Interviewer: The target is a response regulator transcription factor from the Bacteroidota/Chlorobiota group.

Target sequence: MKILLAEDDALTTQSLTYFLKAKNYEILHAKDGEAALRFLKTDVFDLIITDLNMPKIGGMELIHIIRNDLGLETPVIVLTASGIEQTELDAFAMGASEFISKPFSPSVLNTRIQRLVPIS

Starting minibinder: NEEGLGEEDRELDEMFFRIMVEFAKAKKKRAKSPEEFRRYVRRAERVLREMGFNDREIRRFERLAQ

Backbone model:
Amino acid sequence: MKILLAEDDALTTQSLTYFLKAKNYEILHAKDGEAALRFLKTDVFDLIITDLNMPKIGGMELIHIIRNDLGLETPVIVLTASGIEQTELDAFAMGASEFISKPFSPSVLNTRIQRLVPIS
Amino acid sequence: NEEGLGEEDRELDEMFFRIMVEFAKAKKKRAKSPEEFRRYVRRAERVLREMGFNDREIRRFERLAQ
Repeated sequence: MKILLAEDDALTTQSLTYFLKAKNYEILHAKDGEAALRFLKTDVFDLIITDLNMPKIGGMELIHIIRNDLGLETPVIVLTASGIEQTELDAFAMGASEFISKPFSPSVLNTRIQRLVPIS
Repeated sequence: NEEGLGEEDRELDEMFFRIMVEFAKAKKKRAKSPEEFRRYVRRAERVLREMGFNDREIRRFERLAQ
């Protein structure tokens, strides 16, 4: 399974990448939404994990471009700081597949990945 | 499969926790000052909180990272 992780925090990226690689997932990291779009135009991914608050292109705009400009059906998990209900509704309306507010456990993240992209 | 259901979930969360401890141990060896290490530990504790670890677990992290 190849995952695009769009996250601007270095330690969150380092720790999640190591954890997900230990689960035998392949991870490519984008530091912002602009880098994420470049990868999406050149590589194929099984899953996209994105924060909403990123420099340049934020997560909501990224989802919109994924669904409407690129026409991709790739599952998208949104990770965000303690979100309000309207933010969750907006993310799903934009085309998100899952919405996970912080705090969340690593096991919950892995469960949501397995539900969206079942791989033996 | 439901969130928080048991032994496998605890094992995965413990794996992430231990990754964070090993990162802190490596940072301690490479930090240029005790102040740099303390700033790193505070950042690591923020990440642990965002990953759902409670105060007891974060104090355990602090002890293991020393």

Designer: All structures and binding changes here are computed from predicted interfaces, not measured.

Interviewer: In the binder's first helix, L12 packs against the target's F19, K23, S107 and N110. What does L12->A do?

Designer: Computed binding goes down. Alanine still touches F19 and S107 but no longer reaches K23 or N110, so leucine's length probably matters for covering this patch. A new backbone hydrogen bond between binder G52 and target F104 does not make up the loss.

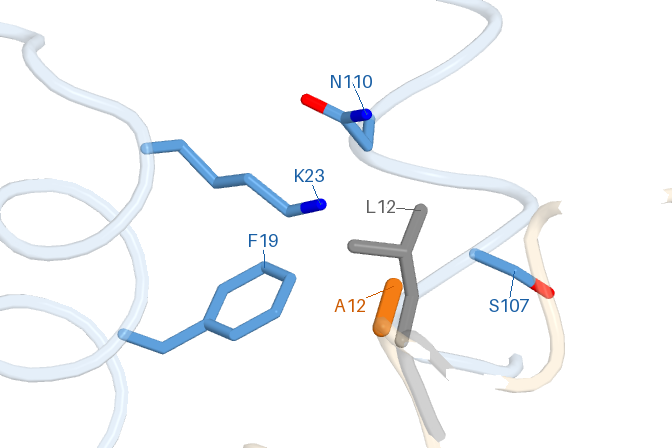
L12->A is shown near target F19, K23, S107 and N110, with the old side chain gray, the new one orange and target residues blue. Each close-up shows one of several predicted models, with close polar atoms joined by dashes; only those that persist from model to model count as bonds in the text.

Interviewer: G52, in the loop after the binder's second helix, only grazes target P103 and F104. What about G52->A?

Designer: The modelled interface improves. Alanine packs against P103, F104 and S105. Its methyl group likely fills a small gap beside this target loop, and it may also make the binder's backbone less flexible. This variant becomes the incumbent, and the next replacements are made on it.

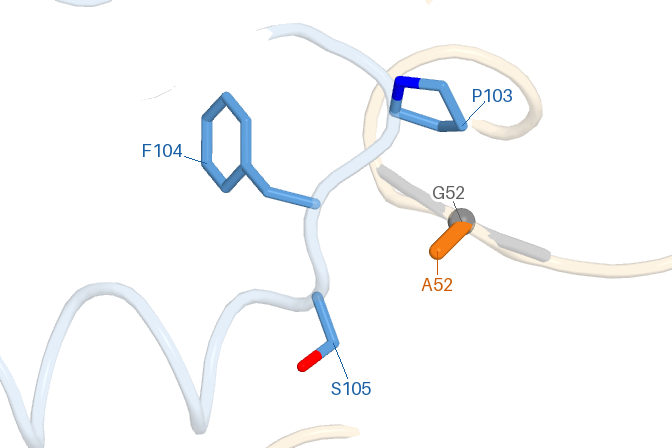
G52->A is shown beside target P103, F104 and S105.

Interviewer: E50, in the binder's second helix, packs against target K102, forms a salt bridge with it, and makes a backbone-to-backbone hydrogen bond with target F104. How does E50->N fare?

Designer: Computed binding stays about level, so the incumbent stands. Asparagine keeps the packing and the backbone bond but loses the salt bridge. That charge pair seems to add little, as is common where water competes for both partners.

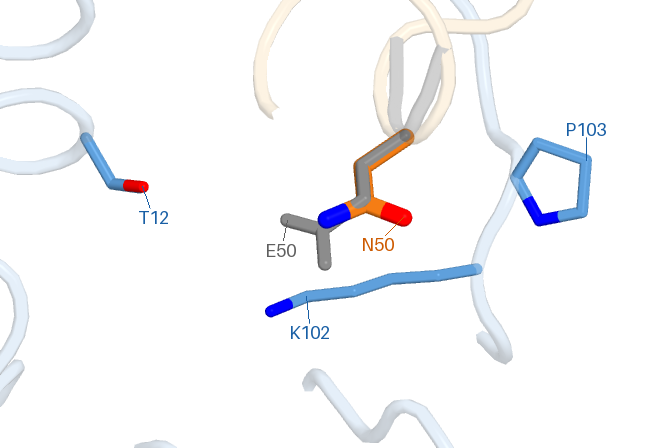
E50->N appears with target T12, K102 and P103.

Interviewer: And E50->W, putting an aromatic ring in place of the glutamate that pairs with target K102?

Designer: That is predicted to destabilize the complex. Tryptophan retains the K102 packing and the F104 backbone bond, without the salt bridge. Asparagine loses that bridge at no clear cost, so the likelier problem is a large, rigid ring in polar surroundings.

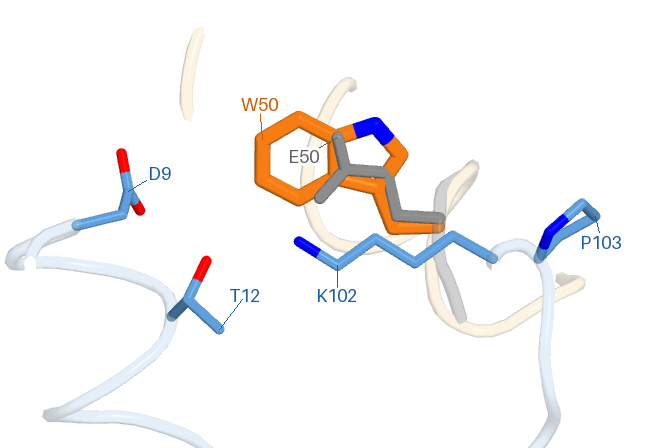
E50->W is drawn among target D9, T12, K102 and P103.

Interviewer: V47, also in the binder's second helix, rests against target L11. What happens with V47->S?

Designer: The modelled interface deteriorates sharply. Serine hydrogen-bonds to target T12 but gives up the L11 packing. Binder A44 now touches L11, and binder R43 forms a salt bridge with target D9, yet these polar gains and shifted contacts apparently cannot replace valine's nonpolar bulk against the leucine.

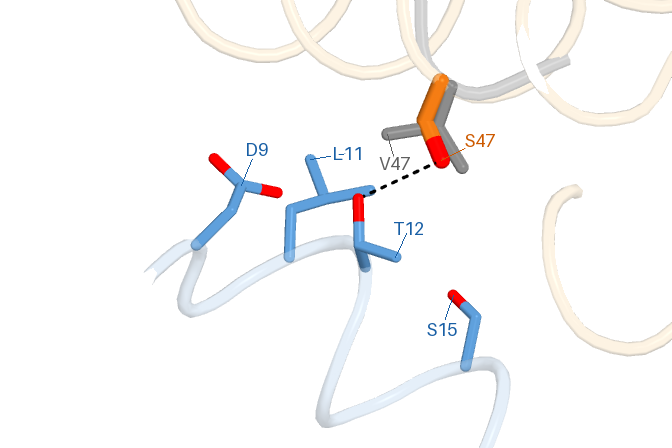
V47->S is shown with target D9, L11, T12 and S15.

Interviewer: Back at binder E50, with its bridge to target K102, what does the shorter acid of E50->D do?

Designer: Computed binding is essentially unchanged. Aspartate preserves the packing, the salt bridge and the backbone bond to target F104. The exact reach of the acid appears unimportant, and the incumbent keeps its glutamate.

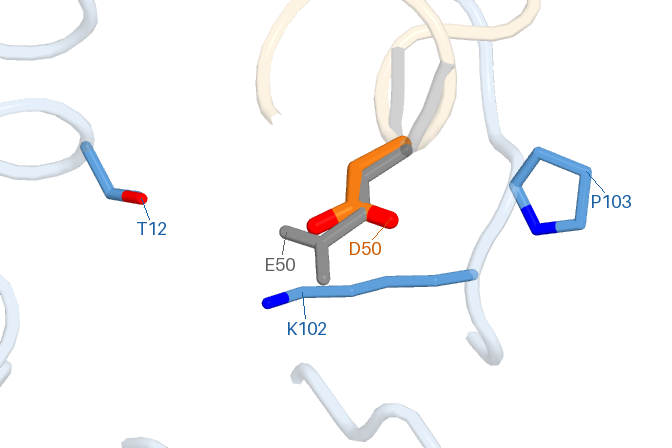
E50->D is pictured near target T12, K102 and P103.

Interviewer: The binder's own D9, in its first helix, packs against target S107. What comes of D9->Q?

Designer: Computed binding goes down. Glutamine still touches S107, so the contacts do not explain the drop. The lost negative charge or the longer side chain could be responsible, but this variant cannot separate the two.

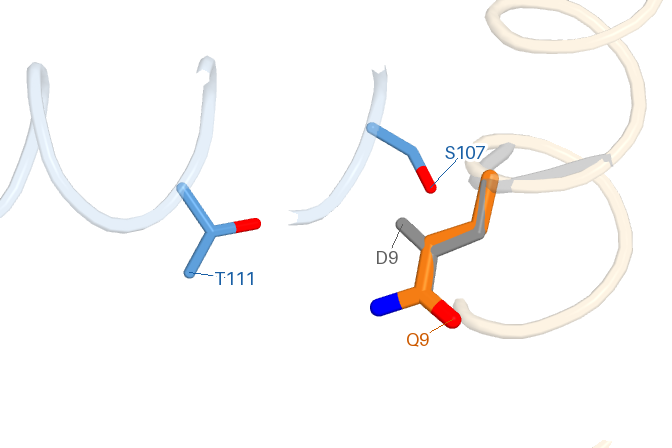
D9->Q on the binder is shown beside target S107 and T111.

Interviewer: One helical turn along, binder D13 hydrogen-bonds to both the backbone and the side chain of target S107. How about D13->N?

Designer: The modelled interface holds steady. Asparagine makes both bonds, and a salt bridge appears between binder R46 and target D9. The amide has nearly the same shape as the acid, which suggests that hydrogen-bond geometry counts for more here than charge. The incumbent stays.

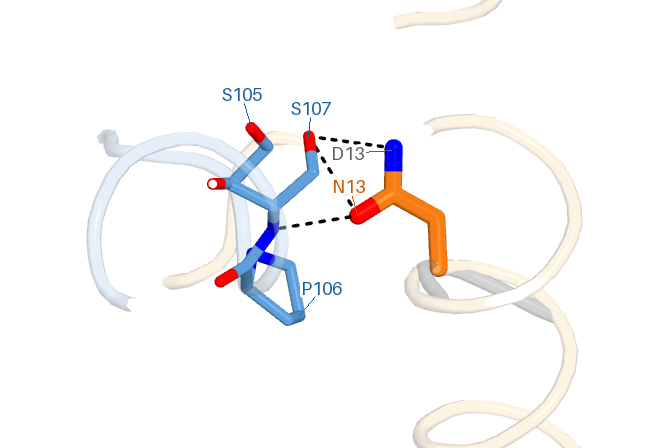
D13->N appears alongside target S105, P106 and S107.

Interviewer: What if binder V47, the valine against target L11, is lengthened by V47->M?

Designer: It is predicted to leave the complex about as stable as the incumbent's. Methionine packs against L11 and T12, and binder R43 pairs with target D9, while binder F16 and M51 both lose touch with target L16. A longer nonpolar side chain seems acceptable, with its gains perhaps offset by those losses.

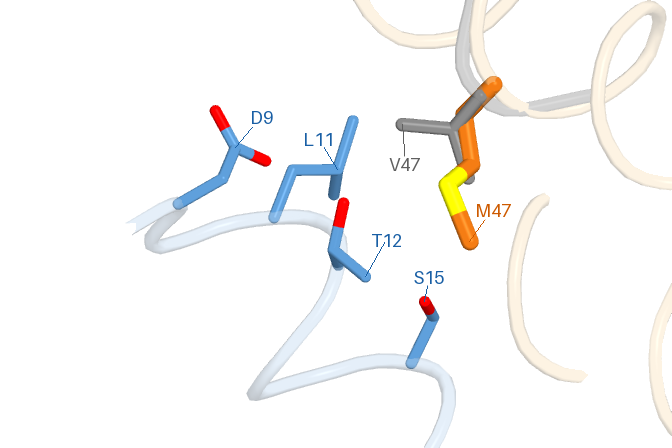
V47->M is drawn with target D9, L11, T12 and S15.

Interviewer: F23, in the binder's first helix, lies against Q14, S15 and Y18 on a target helix. What does F23->Y bring?

Designer: The modelled interface deteriorates. Tyrosine keeps only Q14, losing S15 and Y18. The added hydroxyl probably fits poorly, moving the rigid ring off the surface that phenylalanine covers.

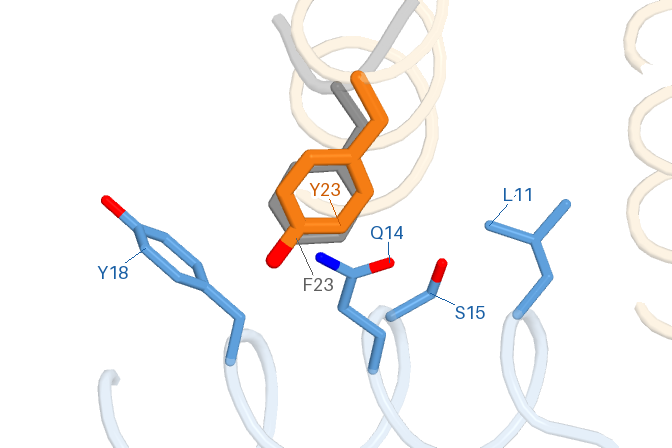
F23->Y is shown against target L11, Q14, S15 and Y18.

Interviewer: Binder I19, on the same helix, packs against the target's aromatic Y18 and F19. How does I19->N compare?

Designer: Computed binding hardly moves, and the incumbent remains. Asparagine keeps Y18 but loses F19. Elsewhere, binder M15 gains target A22 and binder R46 bridges to target D9, while binder L12 loses target K23 and binder F16 loses target L16. These shifts may cancel, or position 19 may simply depend less on nonpolar packing than position 47 does.

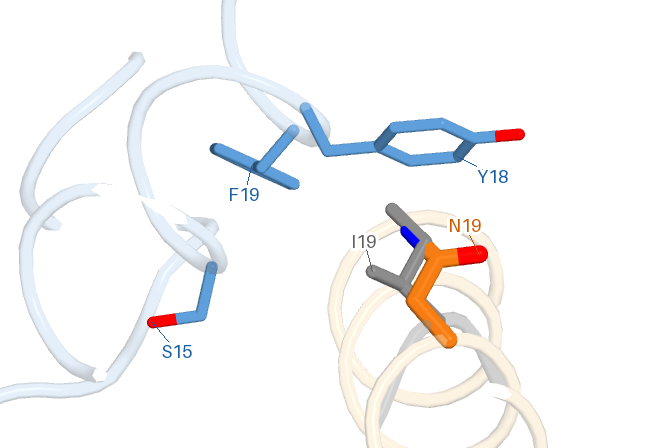
I19->N is pictured with target S15, Y18 and F19.

Interviewer: E50->Q keeps the length of the binder glutamate that bridges to target K102 but removes its charge. What follows?

Designer: The modelled interface is much the same. The salt bridge goes, the K102 packing and F104 backbone bond persist, and binder V47 picks up target T12. This is further evidence that the charge is dispensable, though it gives no reason to change the incumbent.

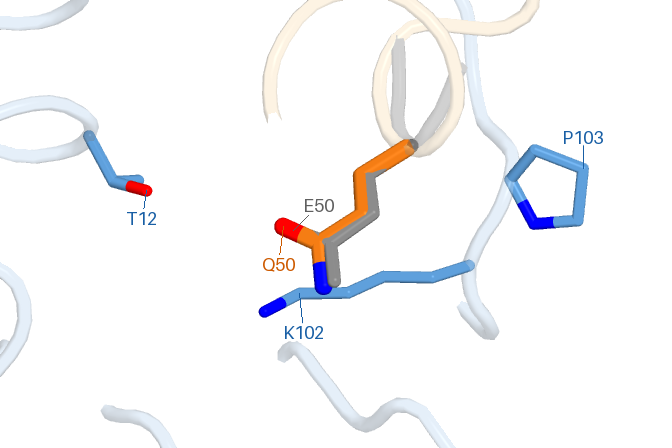
E50->Q is shown near target T12, K102 and P103.

Interviewer: R49, in the binder's second helix, makes only glancing contact with target P103. What is the effect of R49->P?

Designer: It is predicted to destabilize the complex severely, and the variant cannot be placed on the target with confidence, so its contacts are unknown. Proline lacks the backbone NH that a helix needs for hydrogen bonding. It probably distorts the segment carrying binder E50, M51 and A52 to the target.

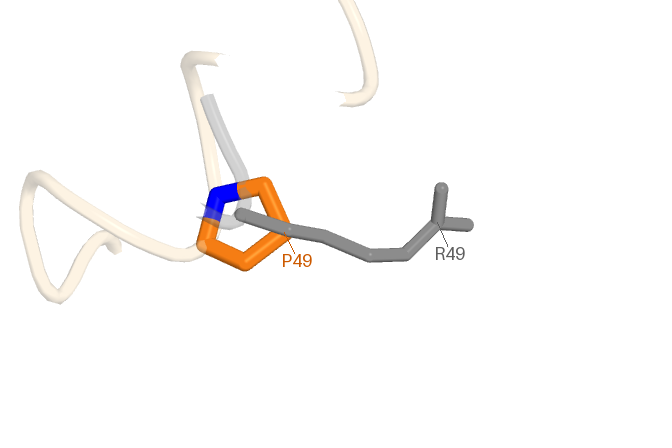
R49->P is shown with the variant laid onto the earlier design's pose, and no target residue close enough to draw.

Interviewer: What about V47->A, trimming the binder valine that touches target L11 to a methyl group?

Designer: Computed binding goes down steeply. Alanine only brushes target L11 and T12. With serine also costly and methionine tolerated, the likely requirement is enough nonpolar bulk to reach L11; being nonpolar is insufficient by itself.

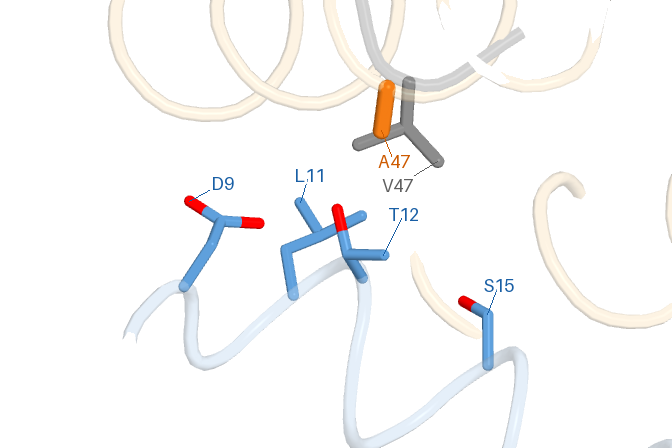
V47->A appears among target D9, L11, T12 and S15.

Interviewer: L5 sits in a loop near the binder's N-terminus and has no consistent contact with the target. What does L5->F do?

Designer: It is predicted neither to stabilize nor to destabilize the complex appreciably. Phenylalanine finds no lasting contact either, so the extra surface presumably has nothing to pack against. The incumbent keeps leucine.

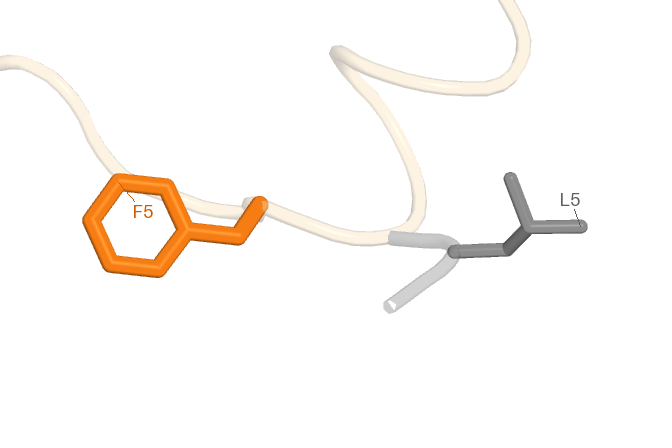
L5->F is shown with the old binder laid onto the new pose, and no target residue near enough to draw.

Interviewer: Returning to binder D13 and its hydrogen bonds with target S107, how does D13->A fare?

Designer: The modelled interface deteriorates greatly. Both bonds vanish, leaving a faint contact with target P106. Binder F16 also loses target L16, and binder A52 loses target P103. Since asparagine keeps the bonds and is tolerated, they probably anchor this helix and help seat other parts of the interface.

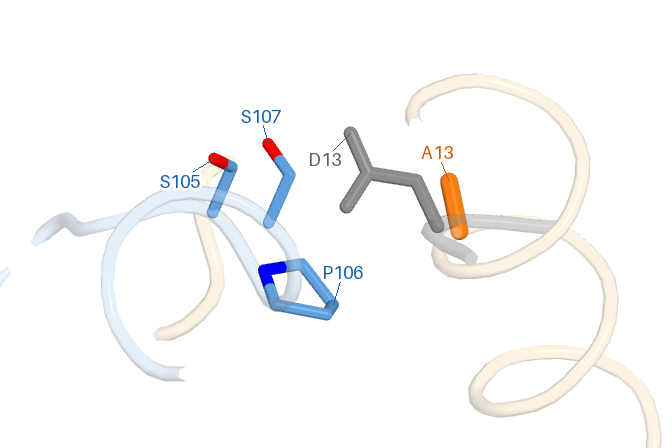
D13->A is drawn beside target S105, P106 and S107.

Interviewer: With E50->S, the binder side chain that packs and pairs with target K102 becomes much smaller. What is the result?

Designer: Computed binding remains about where it is, so the incumbent is retained. Serine loses both K102 interactions but keeps the backbone bond to target F104, and binder M15 gains target A22. The position seems to contribute mainly through its backbone, with tryptophan's cost probably coming from its bulk.

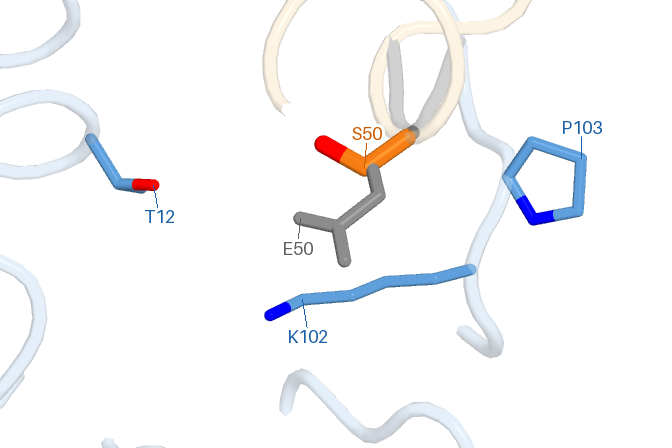
E50->S is pictured with target T12, K102 and P103.

Interviewer: And F23->M, replacing the binder ring that covers target Q14, S15 and Y18 with a flexible chain?

Designer: Computed binding goes up. Methionine keeps all three contacts and adds target L11. Binder M20 lets go of L11, and binder R46 forms a salt bridge with target D9, though that bridge also appears in variants with no gain. A flexible nonpolar chain likely follows this surface better than either aromatic ring. This variant becomes the incumbent.

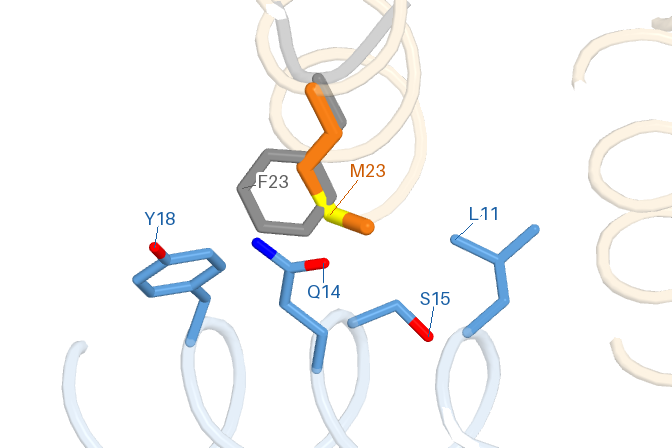
F23->M is shown against target L11, Q14, S15 and Y18.

Interviewer: Which design is best overall?

Designer: The one carrying G52->A and F23->M. Its computed binding is far above the starting design's, and its interface is predicted with confidence.

Final minibinder: NEEGLGEEDRELDEMFFRIMVEMAKAKKKRAKSPEEFRRYVRRAERVLREMAFNDREIRRFERLAQ

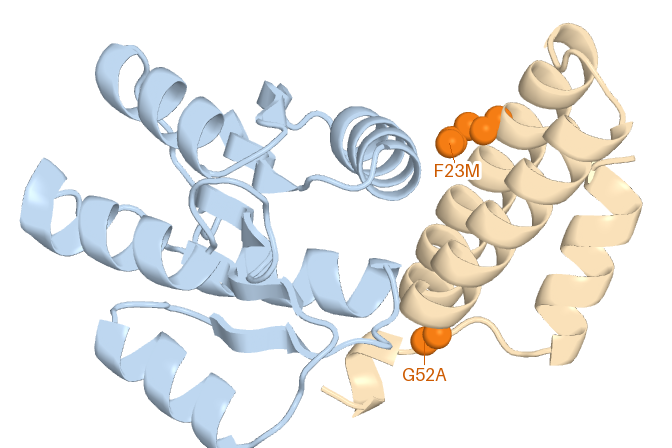
The whole final complex is shown with the target pale blue, the binder pale orange and the side chains that differ from the start as orange spheres.

Interviewer: What does this target want from a binder?

Designer: The predictions favor well-fitted nonpolar packing with a polar anchor. Around target L11, that means valine or methionine at binder position 47 and methionine at 23. They favor leucine at binder 12, reaching target F19, K23, S107 and N110, and alanine at binder 52, against target P103 to S105. The anchor is aspartate or asparagine at binder 13, hydrogen-bonded to target S107, with aspartate preferred to glutamine at nearby binder 9. Binder F16, Y40, M51 and F53 also pack against the target, but no variant tests them.

Binder 50 accepts a range of small or medium polar side chains, all keeping its backbone bond to target F104, and binder 5 and 19 each tolerate the replacement tried. On these predictions, avoid alanine at binder 12 or 13, alanine or serine at 47, tyrosine at 23, tryptophan at 50, and proline within the helix at 49.